# Shaping a minibinder against an Alteromonas isochorismatase family protein

The starting design is a 69-residue minibinder that lays its third helix across a patch of helices and loops on an isochorismatase family protein from an unclassified Alteromonas. Nothing here has been measured: every structure and every outcome is a computed prediction.

Target sequence: MLQPESTGVIFVDIQGKLAELIEQAEPFISNTVALFKGAQDLHMKTLVLEQMPDKLGHTASALSDCFSSEQQIIAKHHFNACHEAEFVTQLQDPSISDWLVCGIEAHICVYQTITGLLESDLATPRSIHLVCDAIGSRNLNNKAIAIQKLNALGVQLSSTEMCLYELLKDAQNPAFKRILSYIK

Starting binder: GITLKQVESYYKQYKEENGISNSPDEFDEDGFREFIRRKKIENGEEVDEEDIKDMVRIQSYLFILYDNR

Backbone model:
């Protein structure tokens, strides 16, 4: 079971108009915003990755409008973010045992970064979770293949609602009504 | 809105007009931006600078992924 104090969330390359090119972009963006706001309300660690933002633009405003001034944003040029030293430093946080991963594209940066997480001694926490309704690809077949391949490698499959309810645990949680409003 | 097919069509025409090979060393953002603007004017289309910016960013993304070299 996920615990807020030991769970981090990685938002991969959810940038501007690029985030609108994937299949089913509108529910994808809504789900990533719900994840971010929920993680924020539960005081969870969040990492935002941006692929070459000088060239590709920054994180989509639907998500970046939720950022605090303290939000960790890491620029990369590798598809596998585990080749970026700044990202690896953040993965070394000993308080985190579970990583939720979302973003685009499921079969490129998301896929390669998760394989990096599985191979890294410092980033092989107790489990890696793919939030399957909070990832996207320009082609649904590529997304489906990425999900199947990652699951076969031992990645746990989840969804936005599954993750948030698991973190909340109980309907009397003070954050329950607020987080529920992000989903409904 | 902007589609991948629109961007790919503009970039194919841009490469043909400018003699750009299959494997260019870099993507000329300013050159492509001006090409799109000129083509929209020639075709009598509305010139929306935000759309042009977005098309250039999309092509930058495709260049990074596929190394259009």
């Amino acid at each position: 079971m996920l615990q807020p104090e030991s769970t981090g969330v990685i938002f991969v390359d959810i940038q501007g108009k690029l985030a609108e090119l994937i299949e089913q972009a509108e529910p994808f963006i809504s789900n990533t915003v719900a994840l971010f706001k929920g993680a924020q309300d539960l005081h969870m660690k969040t990492l935002v990755l941006e692929q070459m933002p000088d060239k590709l633009g920054h994180t989509a405003s639907a998500l970046s409008d939720c950022f605090s001034s303290e939000q960790q944003i890491i620029a990369k040029h590798h598809f596998n973010a585990c080749h970026e030293a700044e990202f690896v430093t953040q993965l070394q946080d000993p308080s985190i045992s579970d990583w939720l991963v979302c973003g685009i594209e499921a079969h490129i940066c998301v896929y390669q970064t998760i394989t990096g997480l599985l191979e890294s001694d410092l980033a092989t926490p107790r489990s890696i979770h793919l939030v399957c309704d909070a990832i996207g690809s320009r082609n649904l077949n590529n997304k489906a293949i990425a999900i199947q391949k990652l699951n076969a490698l031992g990645v746990q499959l989840s969804s936005t609602e599954m993750c948030l309810y698991e973190l909340l645990k109980d309907a009397q949680n003070p954050a329950f009504k607020r987080i529920l409003s992000y989903i409904k | 809105g902007i589609t991948l097919k629109q961007v790919e069509s503009y970039y194919k025409q841009y490469k043909e007009e400018n003699g750009i090979s299959n494997s260019p060393d870099e993507f000329d953002e300013d050159g492509f931006r001006e090409f799109i603007r000129r083509k929209k004017i020639e075709n009598g289309e509305e010139v929306d600078e935000e759309d042009i910016k977005d098309m250039v960013r999309i092509q930058s993304y495709l260049f990074i992924l596929y190394d259009n070299r």

Along helix 3, the binder's Asp54 rests against target Lys17, and Ile58 against target Leu21. Binder Tyr61 lies on the target's Leu18 and Leu56 and hydrogen bonds to its Glu105. Farther on, binder Ile64 and Leu65 cover a hydrophobic surface made of target Met52, Leu56, Phe79 and Ile108, while binder Tyr66 hydrogen bonds to target Arg138. From helix 1, Leu4 reaches target Leu21 and Arg138, and from helix 2, Glu29 forms a salt bridge with target Lys55.

Each mutant is built from, and compared with, the best design so far, called the parent. All replacements are in the binder.

## The middle of helix 3 and its neighbours

What happens when helix 3 takes on larger aromatic side chains through D54Y, R57W and Y61W? The mutant comes out far behind in the prediction. In the parent, Asp54 meets target Lys17, Arg57 grazes the surface around target Leu56, and Tyr61 bonds to target Glu105. The mutant cannot be placed reliably, so its contacts are unknown. Tryptophan lacks tyrosine's hydroxyl, and three big rings may crowd this face, but no single replacement can be blamed.

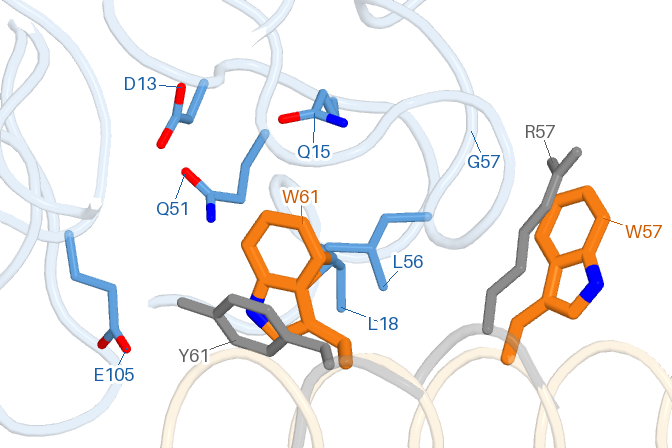
Y61W and R57W, with old side chains in gray, new ones in orange, and target residues including Leu18, Leu56 and Glu105 in blue. Each close-up shows one of several predicted models, with close polar atoms joined by dashes; the text counts only contacts that most of the models share.

How does L4E in helix 1 fare alongside I58V in helix 3? This pair is superior by the score and is carried forward. Glu4 gives up leucine's packing on target Leu21 and Arg138 for a salt bridge with that arginine. Val58, one carbon smaller than isoleucine, still reaches target Leu21, and binder Arg57 now settles against target Gly57. The gain could come from the charge pair or from a closer fit of helix 3.

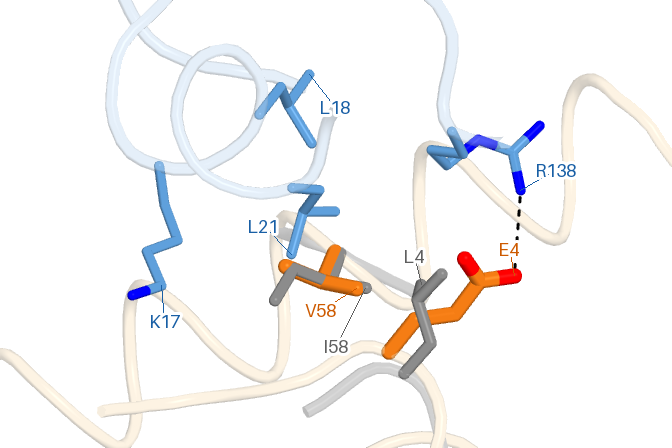
I58V and L4E beside target Lys17, Leu18, Leu21 and Arg138.

What about N22D in a loop, E29D in helix 2 and S60A in helix 3? Together they are expected to enhance affinity, and all three join the parent. The shorter Asp29 keeps the salt bridge to target Lys55 and also packs against it. Ala60, like the serine before it, only brushes target Lys55 and Leu56, and position 22 has no lasting contact in either form. A snugger charge pair may help, as may alanine's preference for helices.

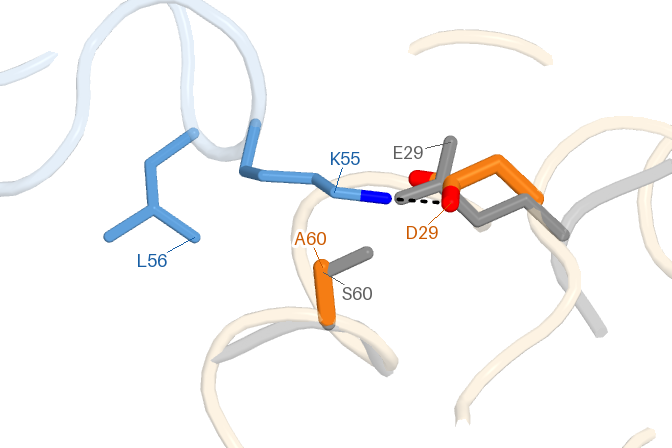
E29D and S60A near target Lys55 and Leu56.

## Around target Lys17, Lys55 and Arg138

Where do I2F in the opening loop, E4D in helix 1 and D54S in helix 3 leave the design? It is far inferior by the score. Phe2 and Ser54 still touch target Lys17, Asp4 still pairs with target Arg138, and binder Val58 adds a contact with target Leu18. However, binder Asp29 stops packing on target Lys55, and Tyr66 loses its hydrogen bond to target Arg138. Perhaps the new side chains keep their partners only by shifting the binder, at a cost elsewhere.

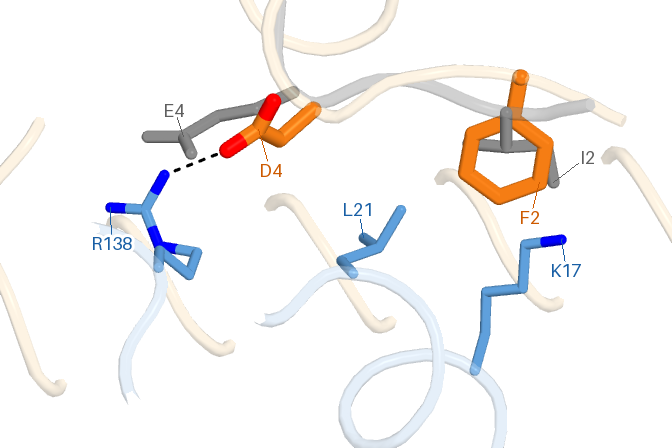
I2F and E4D with target Lys17, Leu21 and Arg138.

What follows from D29Q in helix 2, with R57Y and I64L in helix 3? Predicted affinity drops sharply. Neutral Gln29 lets go of target Lys55, removing a salt bridge. Tyr57 trades arginine's contact with target Gly57 for the target's Lys17 and Leu18, and hydrogen bonds to the backbone of its Leu56. Leu64 touches target Lys55 in place of Phe79, and binder Asp54 gains a salt bridge to target Lys17. These new contacts apparently do not make up for those lost.

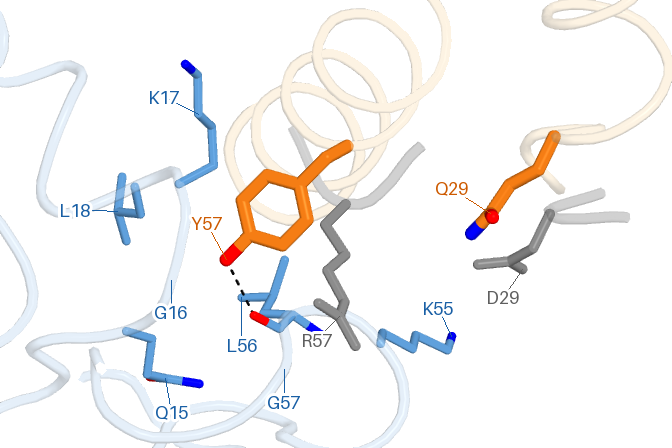
R57Y and D29Q among target residues including Lys17, Leu18, Lys55 and Leu56.

How does the design respond to E4L and V7I in helix 1, plus K53L in helix 3? It comes out ahead in the prediction and becomes the parent. The restored Leu4 exchanges the salt bridge for packing on target Leu21 and Arg138. Ile7 just reaches target Leu21, where valine had no stable contact, and position 53 stays off the interface. Binder Val58 also gains target Lys17, and binder Leu62 gains target Arg138. Arginine has a hydrocarbon stem as well as a charge, which may explain why leucines suit it. The result also suggests that the earlier gain did not depend on Glu4.

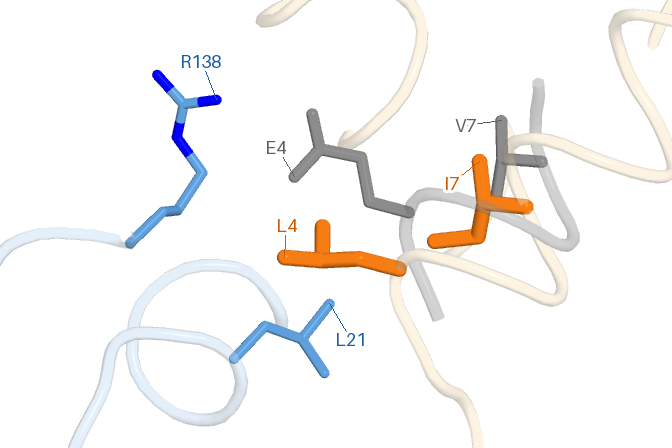
E4L and V7I next to target Leu21 and Arg138.

What do two new rings on helix 3, R57Y and L62F, bring? The mutant is greatly inferior by the score. The parent's Arg57 lies on target Leu56 and Gly57, and its Leu62 on target Arg138, but no dependable arrangement emerges for the mutant. Rigid rings may fit these spots less well than flexible chains, though there are no contacts to confirm it.

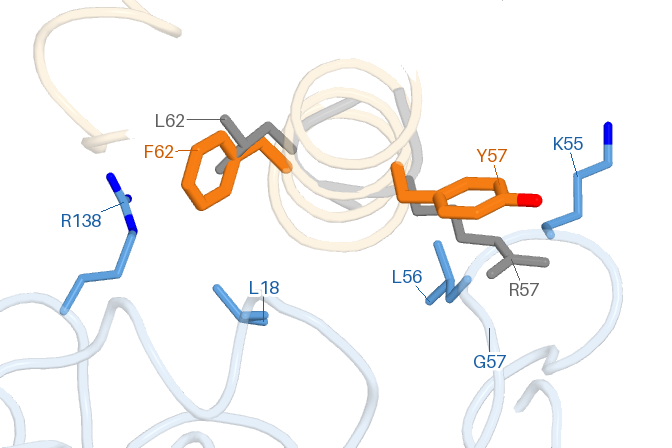
R57Y and L62F with target Leu18, Lys55, Leu56, Gly57 and Arg138.

What if L4E returns to helix 1, this time with D54P in helix 3? This combination is expected to reduce affinity substantially. Glu4 again swaps leucine's packing for a salt bridge with target Arg138, and binder Leu62 loses hold of that arginine. Pro54 still touches target Lys17, but proline has no backbone amide hydrogen and may strain the helix. Since L4E also appears in an earlier improvement, its effect cannot be read apart from its companions.

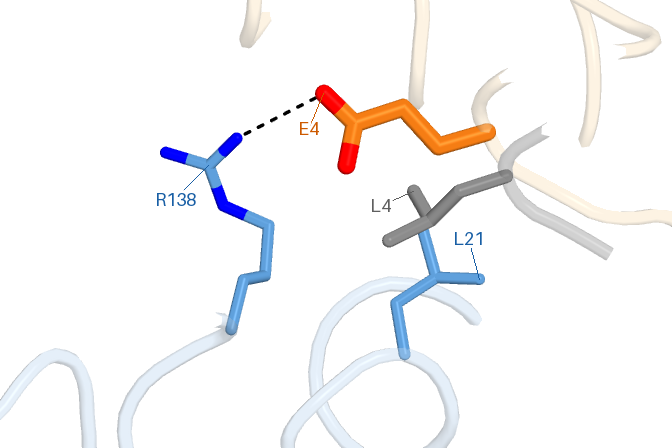
L4E beside target Leu21 and Arg138.

## Along target Leu21 and Leu56

How does helix 3 take D54N, R57F and V58A? The prediction puts this mutant far behind. The parent uses these positions to touch target Lys17, Leu21, Leu56 and Gly57, whereas the mutant's placement is too uncertain to read. It removes two charges, adds a ring and shrinks a hydrophobic side chain, and any of these could matter.

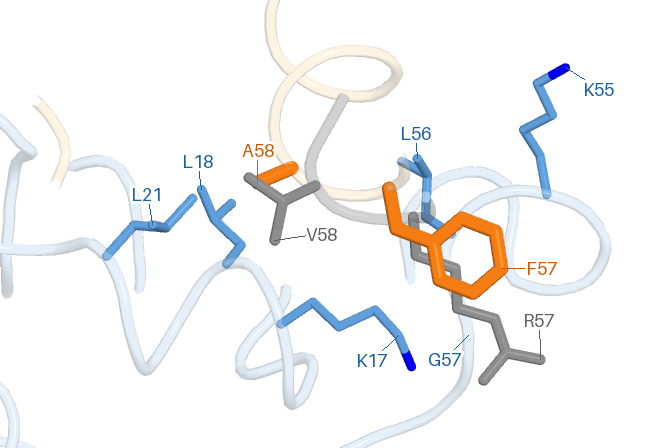
R57F and V58A near target residues including Lys17, Leu21, Leu56 and Gly57.

What comes of shrinking a helix 1 residue with L4A while enlarging one in helix 3 with A60L? By the score, the result is much inferior. Ala4 hardly reaches target Leu21 and no longer covers target Arg138, which also loses binder Leu62 and Tyr66. Leu60 presses on target Lys55 and Leu56, which alanine only skimmed, yet binder Asp29 loses its salt bridge. Leu4 may help organize the contacts around the arginine, while bulk at position 60 may displace the lysine.

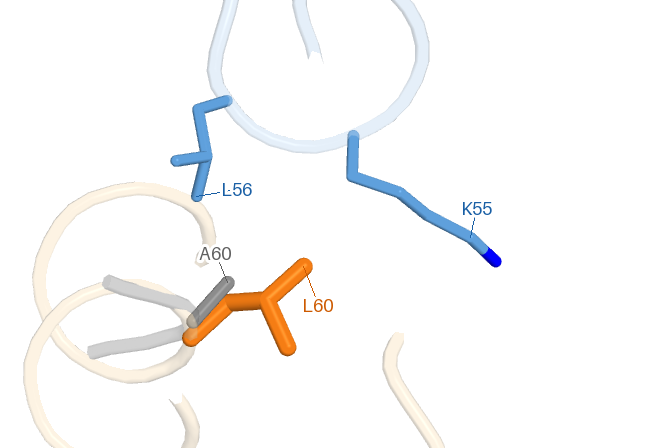
A60L against target Lys55 and Leu56.

And if V58A, A60I and L62K are made together in helix 3? A large reduction in affinity is expected. Ala58 only grazes target Leu18 and Leu21, where valine packed on target Lys17 and Leu21. Lys62 keeps little of leucine's contact with target Arg138, plausibly because like charges repel. Ile60 now rests on target Leu56, but binder Ile64 loses that residue and target Phe79. Binder Tyr66 moves from target Arg138 to target Glu105 and Ile108, suggesting that the helix sits differently.

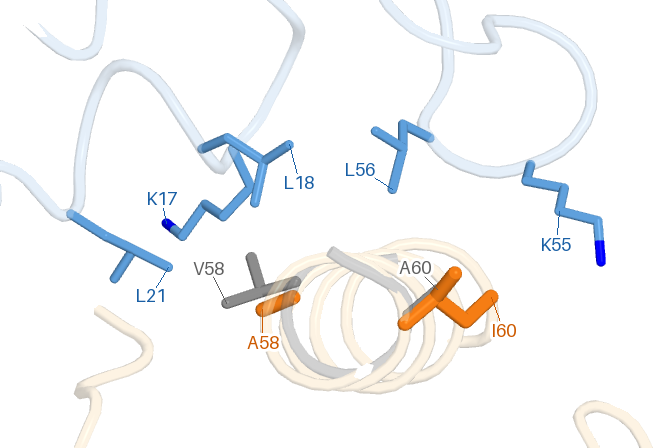
V58A and A60I with target Lys17, Leu18, Leu21, Lys55 and Leu56.

## The start of helix 1 and the end of helix 3

What is the effect of I2L and L4H near the binder's N terminus, with Y66R near its C terminus? The mutant comes out behind in the prediction. None of the new residues holds a steady contact, so position 2 loses target Lys17, position 4 loses target Leu21 and Arg138, and position 66 loses its hydrogen bond. Binder Leu62 and Ile64 also part from target Arg138 and Phe79, respectively. An arginine is probably a poor substitute for a tyrosine whose partner is itself positively charged.

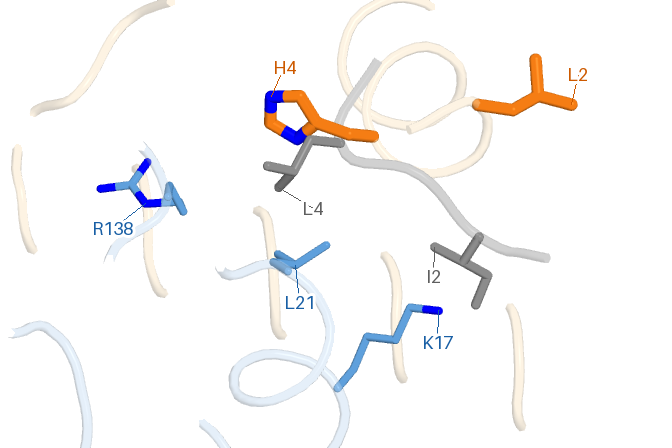
L4H and I2L near target Lys17, Leu21 and Arg138.

How do L4W in helix 1 and R57Y in helix 3 work as a pair? They are expected to reduce affinity greatly. The parent's Leu4 sits on target Leu21 and Arg138, and its Arg57 on target Leu56 and Gly57, but the mutant finds no trustworthy position. This fits the other results with a ring at position 57, although the bulky Trp4 could also be responsible.

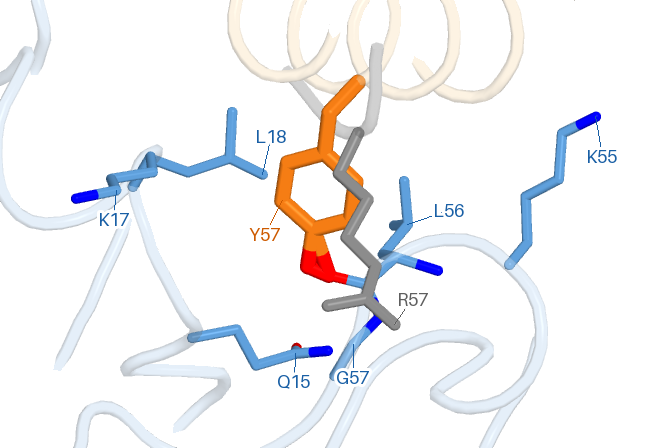
R57Y among target residues including Lys17, Leu18, Leu56 and Gly57.

What about two conservative replacements in helix 3, D54E and L65M? The mutant lands far behind the parent in the prediction. Glu54 stays on target Lys17 and adds a hydrogen bond to its backbone. Met65 keeps target Phe79 but exchanges target Ile108 for Gln51. Binder Ile64 leaves target Leu56 and Phe79 for Lys55, and binder Tyr66 switches its hydrogen bond from target Arg138 to Glu105. Even modest changes in shape seem able to unsettle the hydrophobic patch.

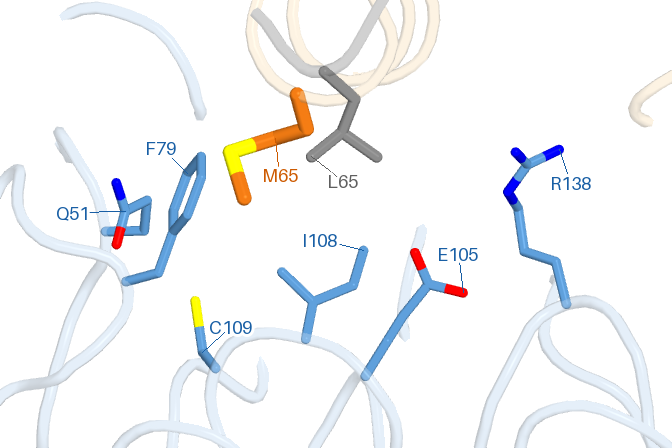
L65M with target residues including Gln51, Phe79, Glu105 and Ile108.

What happens with L4N in helix 1, F27I in a loop and I64Q in helix 3? This mutant is markedly inferior by the score. Asn4 retains only a faint touch on target Leu21, and binder Leu62 loses target Arg138. Ile27 brushes target Lys55, much as phenylalanine does. Gln64 keeps target Phe79 and hydrogen bonds to target Gln51, but gives up target Met52 and Leu56. Polar amides probably cover these nonpolar surfaces poorly.

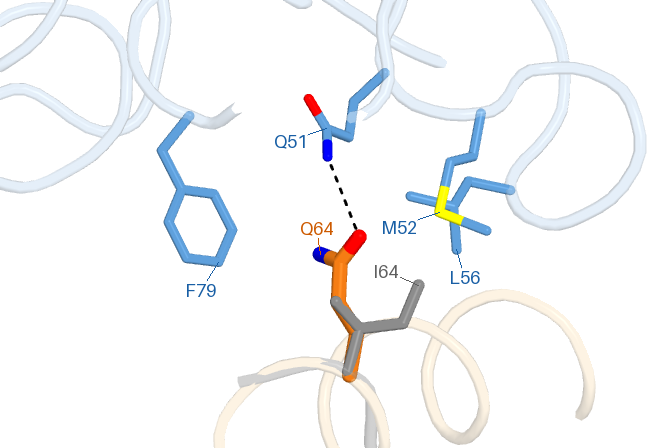
I64Q beside target Gln51, Met52, Leu56 and Phe79.

## The interface as a whole

The best design is the parent produced by E4L, V7I and K53L, and it comes out far ahead of the start in the prediction, with a confidently modelled interface. It carries V7I, N22D, E29D, K53L, I58V and S60A, with position 4 back at its original leucine.

Final binder: GITLKQIESYYKQYKEENGISDSPDEFDDDGFREFIRRKKIENGEEVDEEDILDMVRVQAYLFILYDNR

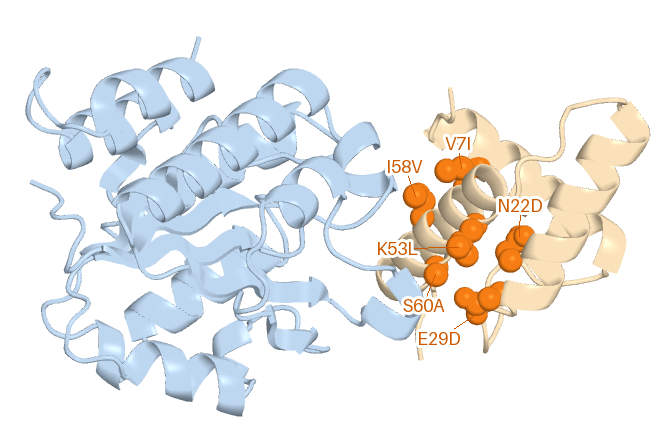
The final complex, with the target in pale blue, the binder in pale orange and side chains that differ from the start as orange spheres.

Every mutant combines several replacements, so preferences at single positions remain inferences. The predictions favor a helix 3 that presents medium-sized aliphatic side chains: Val58 on target Lys17 and Leu21, Ile64 on target Met52, Leu56 and Phe79, and Leu65 on target Phe79 and Ile108. They also favor surrounding target Arg138 with the binder's Leu4 and Leu62, while binder Ile2 and Asp54 rest against target Lys17.

The favored polar anchors are an acid at position 29 for target Lys55, Tyr61 for target Glu105 and Tyr66 for target Arg138. Position 57 does best as a flexible arginine along target Leu56 and Gly57, and position 60 as a small residue.

The predictions disfavor mutants with a ring at binder position 57, bulk at 60, alanine at 58 or a replacement for Asp54. They also disfavor trading established packing for an extra hydrogen bond, especially when binder Ile64 slips off its hydrophobic patch or binder Tyr66 leaves target Arg138.